Designing a minibinder against Tae

The target is the type VI secretion system amidase effector protein Tae.

Target sequence: MRVNFDTLYSNYPSSDPSHPNYLSQRDLFTEIGWESFIGNPNYHNTCAIRVSIAFVKSGINIVPSSHRIQKGPYAGKGIEVNMRRLATLMKRTSYLGEPDPYTPATARNGIGARNGVVAFNNIPGYTGGGHIDLVRGGSEATQCASACYYNSETIWFWPLQASRGS

Starting binder sequence: QEYDTNYSAEEIKVVHEFIEEVESGSLDSVLTPAEIESLKELLKIAYNAYRKRGGKKLSYLKF

Modelled complex:
Amino acid sequence: MRVNFDTLYSNYPSSDPSHPNYLSQRDLFTEIGWESFIGNPNYHNTCAIRVSIAFVKSGINIVPSSHRIQKGPYAGKGIEVNMRRLATLMKRTSYLGEPDPYTPATARNGIGARNGVVAFNNIPGYTGGGHIDLVRGGSEATQCASACYYNSETIWFWPLQASRGS
Amino acid sequence: QEYDTNYSAEEIKVVHEFIEEVESGSLDSVLTPAEIESLKELLKIAYNAYRKRGGKKLSYLKF
């Protein structure tokens, strides 16, 4: 089952301070009732949390999940904090299905101007082994640091349709 | 706890199917063996809690 990309992206709490939906880690955790995790190094990498929230707010439950939202209108909904588990879950046909696979050398041109979800697998030194993000076409393919493109072992991309005449 | 285990019967089935797809290789997963075992532990704990709440036995589970 697919969600419209514009809906997903509008619900996505960005880690990019220039994005209109930007939330710092502190504000992100405060909004979802995770104040006890602020400053905890085990939760430093928030990429899977932010993508999980985008799905949940778009009406797509994350099952299995590692944690739950603790307050607000989405209290009780599942969050996956581990990027590898979330990227693997997205491969299920009930989620996004089989991604387009890329290497560091092919991903920028292969993704091109398309919108969707991107997973950068097996980045050395990253908590959880990688990075997952939403990409809006017409910009750089990702919001993460350029290291993701040069240091990933593999890159998965799920194209999502944007824009409805609604 | 790392996992929230308050799952319905339908959610337990989803977790079970996900684990089977990962173990069969049909997802071409990047999960480590430890991460796979963590998912199996989630399933066991969730099913035990479900049974304690009066949930009916789910015969597709082998434990």

All structures and shifts in binding described here are predictions from a computational model, not measurements.

Q: The binder's E35, in its second helix, hydrogen-bonds to target N82 and lies against target R84, forming a salt bridge. What does E35Y do?

A: The modelled interface deteriorates, and the starting design remains the running best. Y35 rests against target R85 and loses the links to N82 and R84. A bulky, neutral ring is probably a poor fit beside these polar and positively charged side chains.

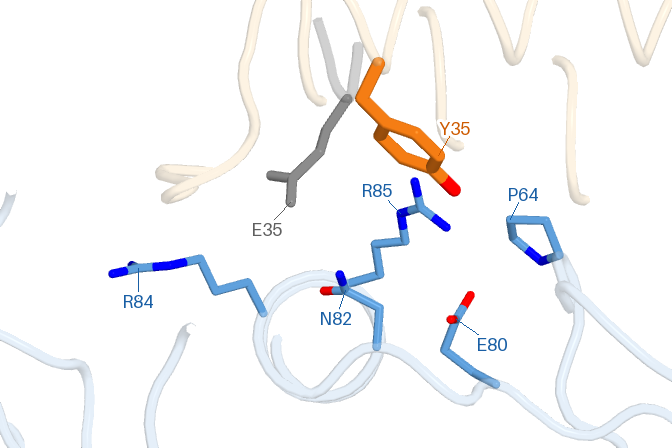
E35Y near target N82, R84 and R85, with the old side chain in gray, the new one in orange and target residues in blue. In every panel, a dashed line is a polar contact in that particular model; a bond that most other predictions lack is treated as absent in the text.

Q: Binder E17, in the first helix, forms a salt bridge with target R92, while the loop residue D28 has a backbone hydrogen bond to target K91. How does E17V/D28G fare?

A: It is predicted to bind far worse and is dropped. Neither new residue keeps a lasting contact, and the binder shifts, parting its D4 from target R68 and its L27 side chain from target K91. Removing two negative charges beside a basic surface may be responsible, as may the flexibility of glycine, but the changes cannot be judged separately.

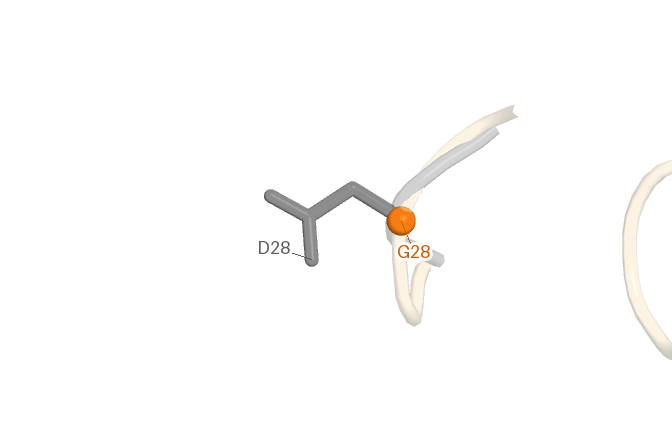
D28G, with the old binder laid onto the new pose and no target residue near enough to be drawn.

Q: In the binder's first helix, V14 sits against target V63, and V15 against target P64. What follows from V14E/V15L?

A: The modelled interface improves, making this the running best. E14 still touches target V63 and adds a salt bridge to R92, while L15 stays on target P64. Elsewhere, binder D4, E11 and S29 gain contacts with target S66, R68 and T88, respectively, although E35 loses its bond to target N82 and L39 leaves target P64. Glutamate plausibly suits position 14 because its carbon stem can cover a valine while its tip reaches an arginine, though leucine may contribute too.

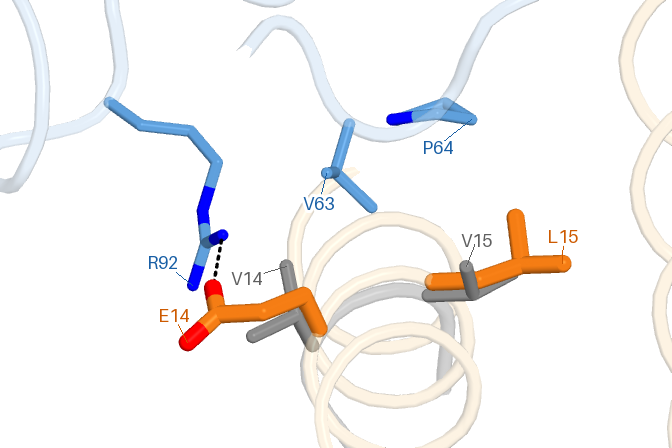
V14E/V15L with target V63, P64 and R92.

Q: The binder's loop residue V30 nestles against target R84, N121 and W156. Its I45, in the second helix, has no consistent partner on Tae. What about V30I/I45L?

A: This pair is expected to help, and both changes are carried forward. I30 keeps the same neighbours and adds a backbone hydrogen bond to target R84, while L45 stays out of the interface. The gain could come from how the loop sits or from packing within the binder, and this trial cannot tell which.

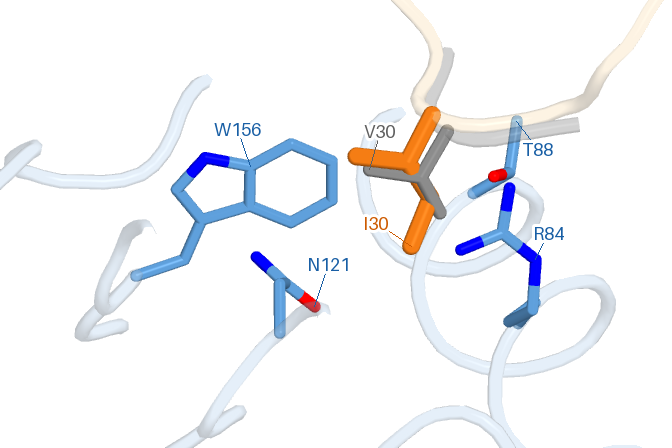
V30I among target R84, T88, N121 and W156.

Q: Binder E14 now touches target V63 and pairs with the charge of target R92. What happens with E14N?

A: By the model, the design is less likely to bind, so E14 stays. N14 still meets target V63, but the salt bridge disappears, and binder Y3 loses contact with target R85. Asparagine is shorter and neutral, which suggests that reach, charge or both matter here.

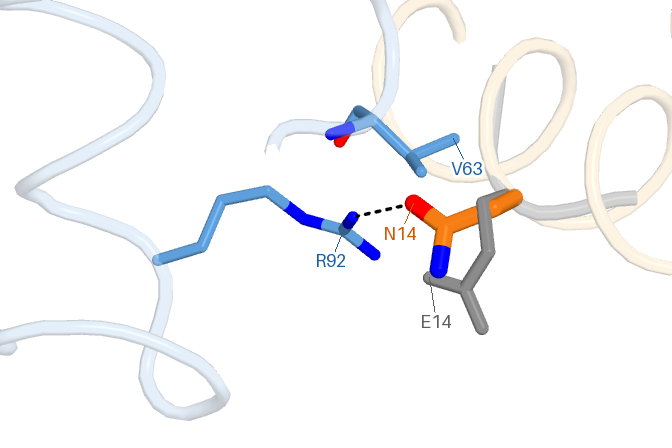
E14N beside target V63 and R92.

Q: Suppose the same change to E14, the neighbour of target V63 and R92, is combined with one at binder R51, a second-helix residue with no stable target contact. How does E14N/R51K compare with the running best?

A: It is predicted to bind worse, and neither change is kept. N14 touches target V63 and this time hydrogen-bonds to R92, K51 stays unengaged, and binder Y3 again leaves target R85. Together with the previous trial, this suggests that a neutral hydrogen bond does not replace the salt bridge.

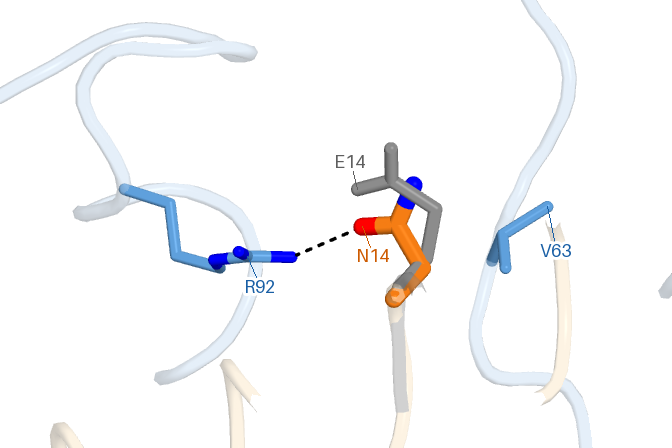
E14N, from E14N/R51K, with target V63 and R92.

Q: Binder D4 has a backbone-to-backbone hydrogen bond with target S66 and lies along R68 in a salt bridge. Binder I30 contacts target R84, N121 and W156, with a backbone bond to R84. What comes of D4E/I30P?

A: The modelled interface deteriorates sharply, and the running best stands. E4 still touches target R68 but loses both polar links. P30 gives up target N121 and the bond to R84, although binder S29 gains a hydrogen bond to target T88. Proline restricts the backbone and has no amide hydrogen, so it may suit this loop badly, but either change could account for the loss.

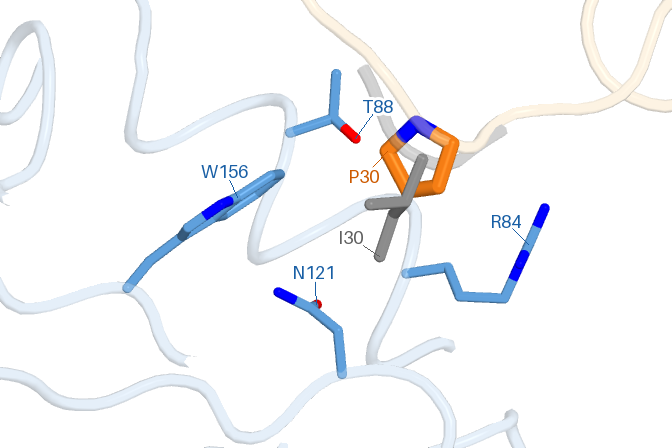
I30P with target R84, T88, N121 and W156.

Q: Near the binder's N-terminus, Y3 leans on target S66 and R85, and D4 holds target S66 and R68. What is the effect of Y3S/D4K?

A: The changes are expected to hurt and are set aside. Neither S3 nor K4 maintains contact with Tae. Serine lacks the ring's broad surface, and lysine brings a positive charge to a position that faced an arginine, so both may loosen this segment.

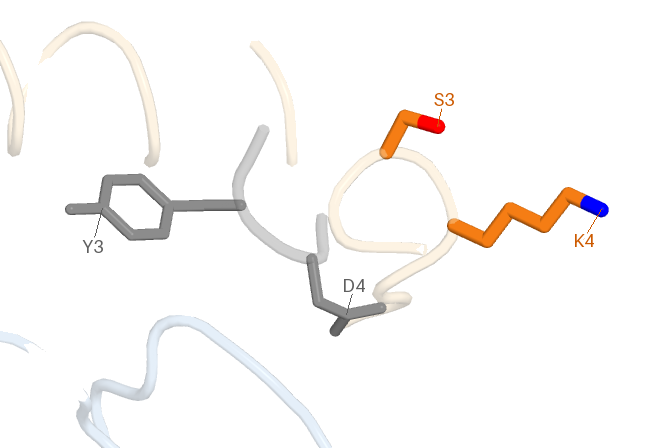
Y3S/D4K, with the old binder superposed on the new pose and no target residue close enough to show.

Q: In the binder's loop between the helices, D28 makes a backbone hydrogen bond to target K91, and I30 makes one to target R84 while touching R84, N121 and W156. Where does D28Y/I30Y lead?

A: The design is predicted to bind worse and is not retained. Both backbone bonds survive. Y30 touches target N121, N122 and W156 and hydrogen-bonds to T154, and binder E35 regains its bond to target N82. However, position 30 no longer packs against target R84, and binder L31 leaves target T88. The larger rings may unseat the loop, though these mixed contacts do not clearly explain the result.

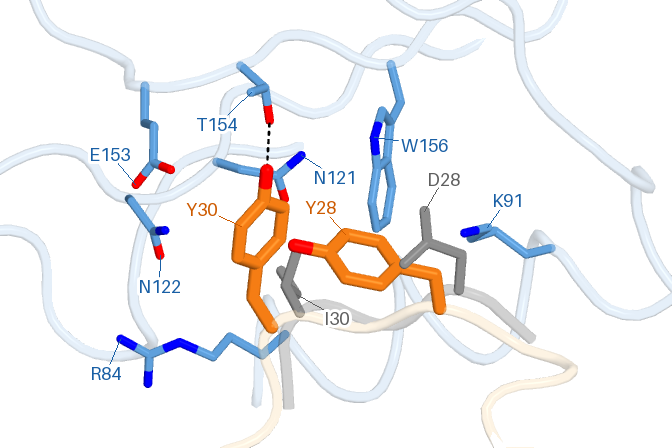
D28Y/I30Y with target R84, K91, N121, N122, T154 and W156.

Q: Binder L42, in the second helix, only grazes target R85. What does the model make of L42Q?

A: It rates the design as more likely to bind, and Q42 joins the running best. The glutamine hydrogen-bonds to target R85 and to the backbone of target S65. Its amide can both donate and accept hydrogen bonds, so it probably satisfies polar groups that leucine could not.

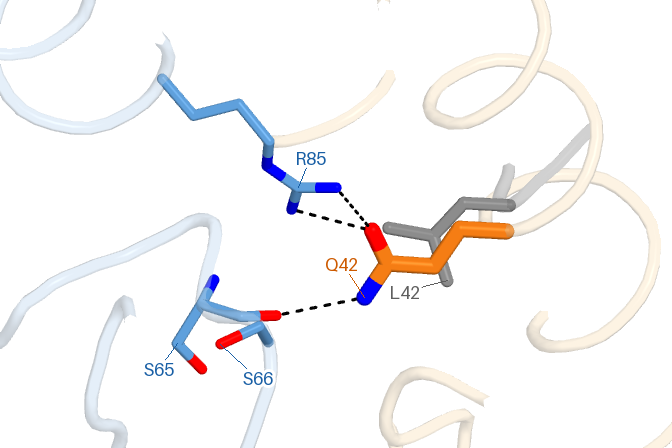
L42Q with target S65, S66 and R85.

Q: Binder I30 lies against target R84, N121 and W156 and has its backbone bond to R84. What if I30V restores the original residue?

A: Predicted binding is about the same, and the running best keeps I30. V30 touches the same residues without the backbone bond. That bond and the extra carbon therefore seem to matter little here, which cautions against crediting the earlier V30I/I45L gain to isoleucine alone.

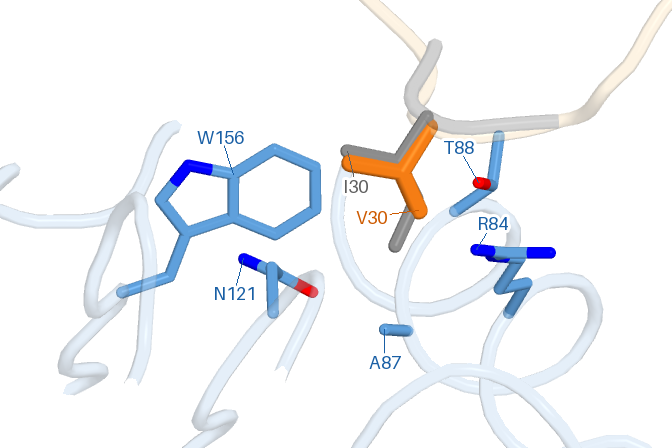
I30V among target R84, A87, T88, N121 and W156.

Q: Binder D4 engages target S66 and R68, and binder Q42 bridges target R85 and the S65 backbone. How does D4E/Q42S turn out?

A: The modelled interface deteriorates, so D4 and Q42 remain. This time E4 preserves the aspartate's contacts, whereas S42 has no dependable hold on Tae. The likeliest reading is that serine is too short to span the gap, although a cost from D4E is not excluded.

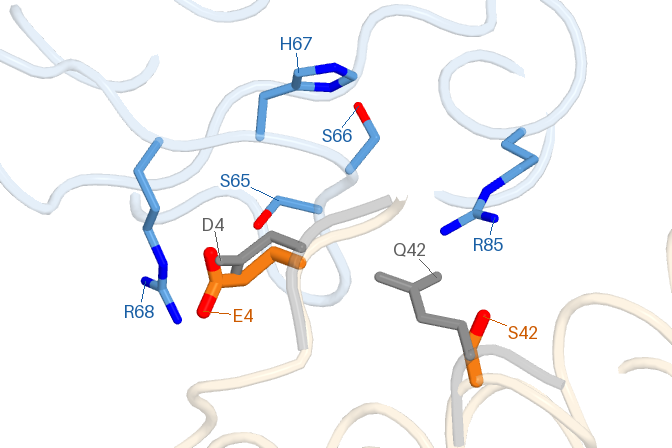
D4E/Q42S with target S65, S66, H67, R68 and R85.

Q: N6, in the binder's N-terminal loop, makes a backbone hydrogen bond to target R68. What does N6Y bring?

A: The modelled interface holds roughly level, and the change is not adopted. Y6 makes the same bond. Because the contact runs through the backbone, the identity of the side chain probably matters little.

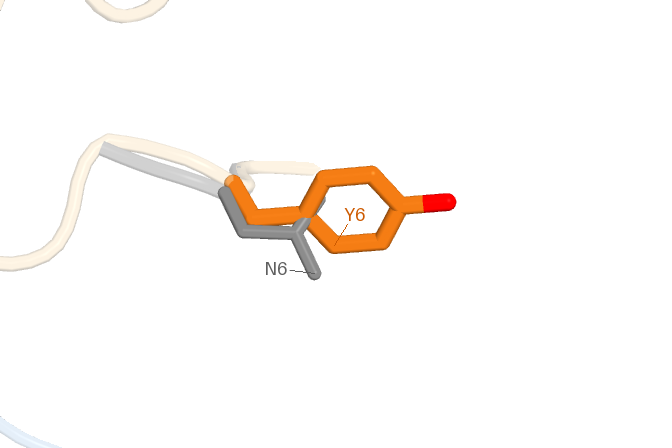
N6Y, with no target residue near enough to appear.

Q: In the running best, E35 hydrogen-bonds to target N82 and rests on R84 in a salt bridge. Binder K52, further along the second helix, has no regular target contact. What happens with E35S/K52A?

A: The pair is expected to make little difference, leaving the running best as it is. Neither new residue engages Tae, but binder I30 now touches target M83, and binder T32 touches target R84. These contacts may compensate. The salt bridge thus appears dispensable, and the earlier cost of E35Y may owe more to the ring than to the missing charge.

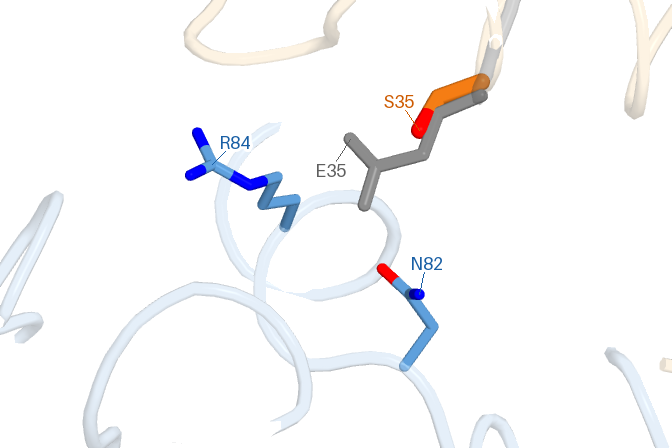
E35S beside target N82 and R84.

Q: Binder E11, in the first helix, touches target V63 and forms a salt bridge with R68. How does E11Y do?

A: Binding becomes less likely, by the model, and E11 is retained. Y11 covers target V63 and P64 and hydrogen-bonds to the S65 backbone, but the salt bridge is gone. Binder Y3 also leaves target S66 and R85, and D4 loses its backbone bond to target S66. The ring seems to win local contacts at the expense of the charge pair and the N-terminal loop.

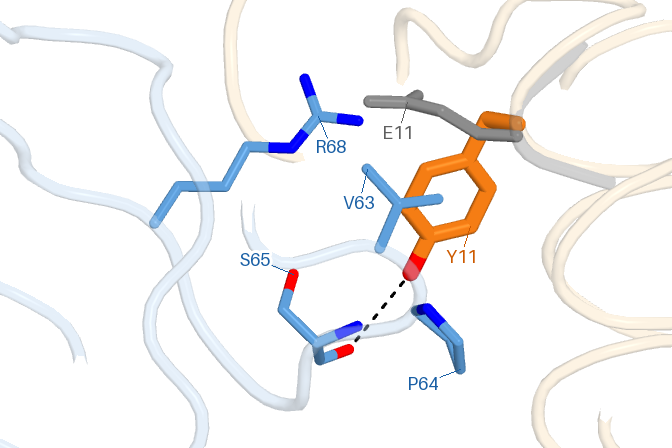
E11Y with target V63, P64, S65 and R68.

Q: Binder S8 sits in a loop without a settled target contact, and V22, in the first helix, just brushes target T88. What results from S8T/V22I?

A: Predicted binding is essentially unchanged, and neither change is taken up. T8 remains uninvolved, while I22 now sits against target T88. That added contact apparently offers too little to matter.

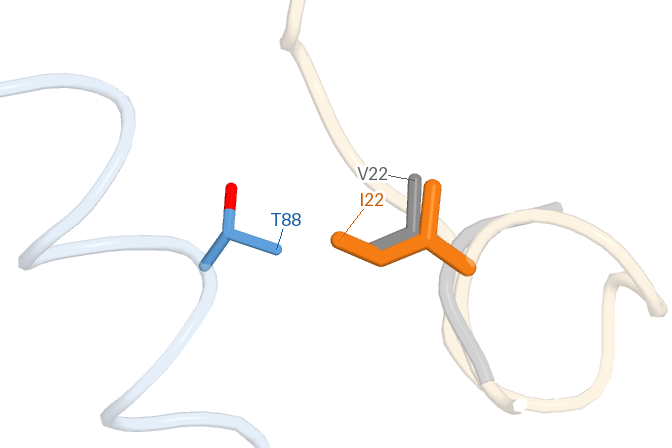
V22I next to target T88.

The overall best design carries V14E/V15L/V30I/L42Q/I45L. It is predicted to bind far better than the starting design, and the model is confident in its interface.

Final binder sequence: QEYDTNYSAEEIKELHEFIEEVESGSLDSILTPAEIESLKEQLKLAYNAYRKRGGKKLSYLKF

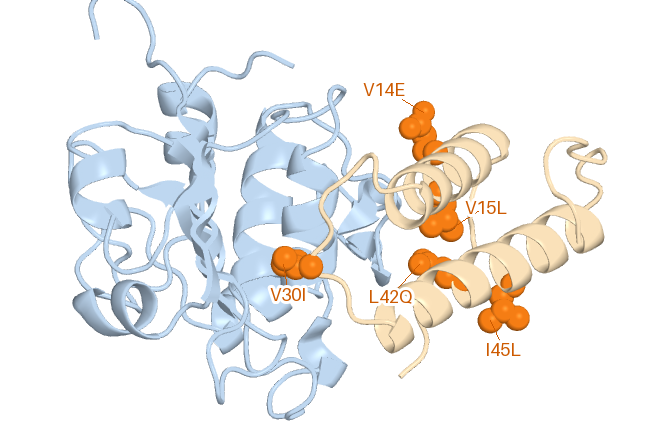
The whole final complex, with the target in pale blue, the binder in pale orange and side chains that differ from the start as orange spheres.

Against this arginine-rich face of Tae, the predictions favor well-placed acidic side chains. Binder D4 and E11 pair with target R68, and binder E14, E17 and E21 surround target R92. Single changes support glutamate at positions 11 and 14, whereas position 35 appears to tolerate serine. At binder position 42, the predictions favor glutamine, which is polar and long enough to reach both target R85 and the S65 backbone.

Nonpolar contacts fill in the rest of the modelled interface. Binder L15 and F18 cover target P64, with F18 also meeting target T88, L89 and R92, and binder L27, L31 and L39 line the target helix that bears R85 and T88, although F18 and these three leucines were never varied. Binder position 30 suits valine or isoleucine against target R84, N121 and W156, and the ring of binder Y3 lies on target S66, H67 and R85.

The predictions argue against tyrosine at binder positions 11 and 35 and asparagine at 14. With less certainty, because the changes came in pairs, they also disfavor serine at 3 or 42, lysine or glutamate at 4, valine at 17, glycine or tyrosine at 28, and proline or tyrosine at 30. Overall, they favor adding polar contacts while keeping both the N-terminal loop and the loop between the helices seated on the target.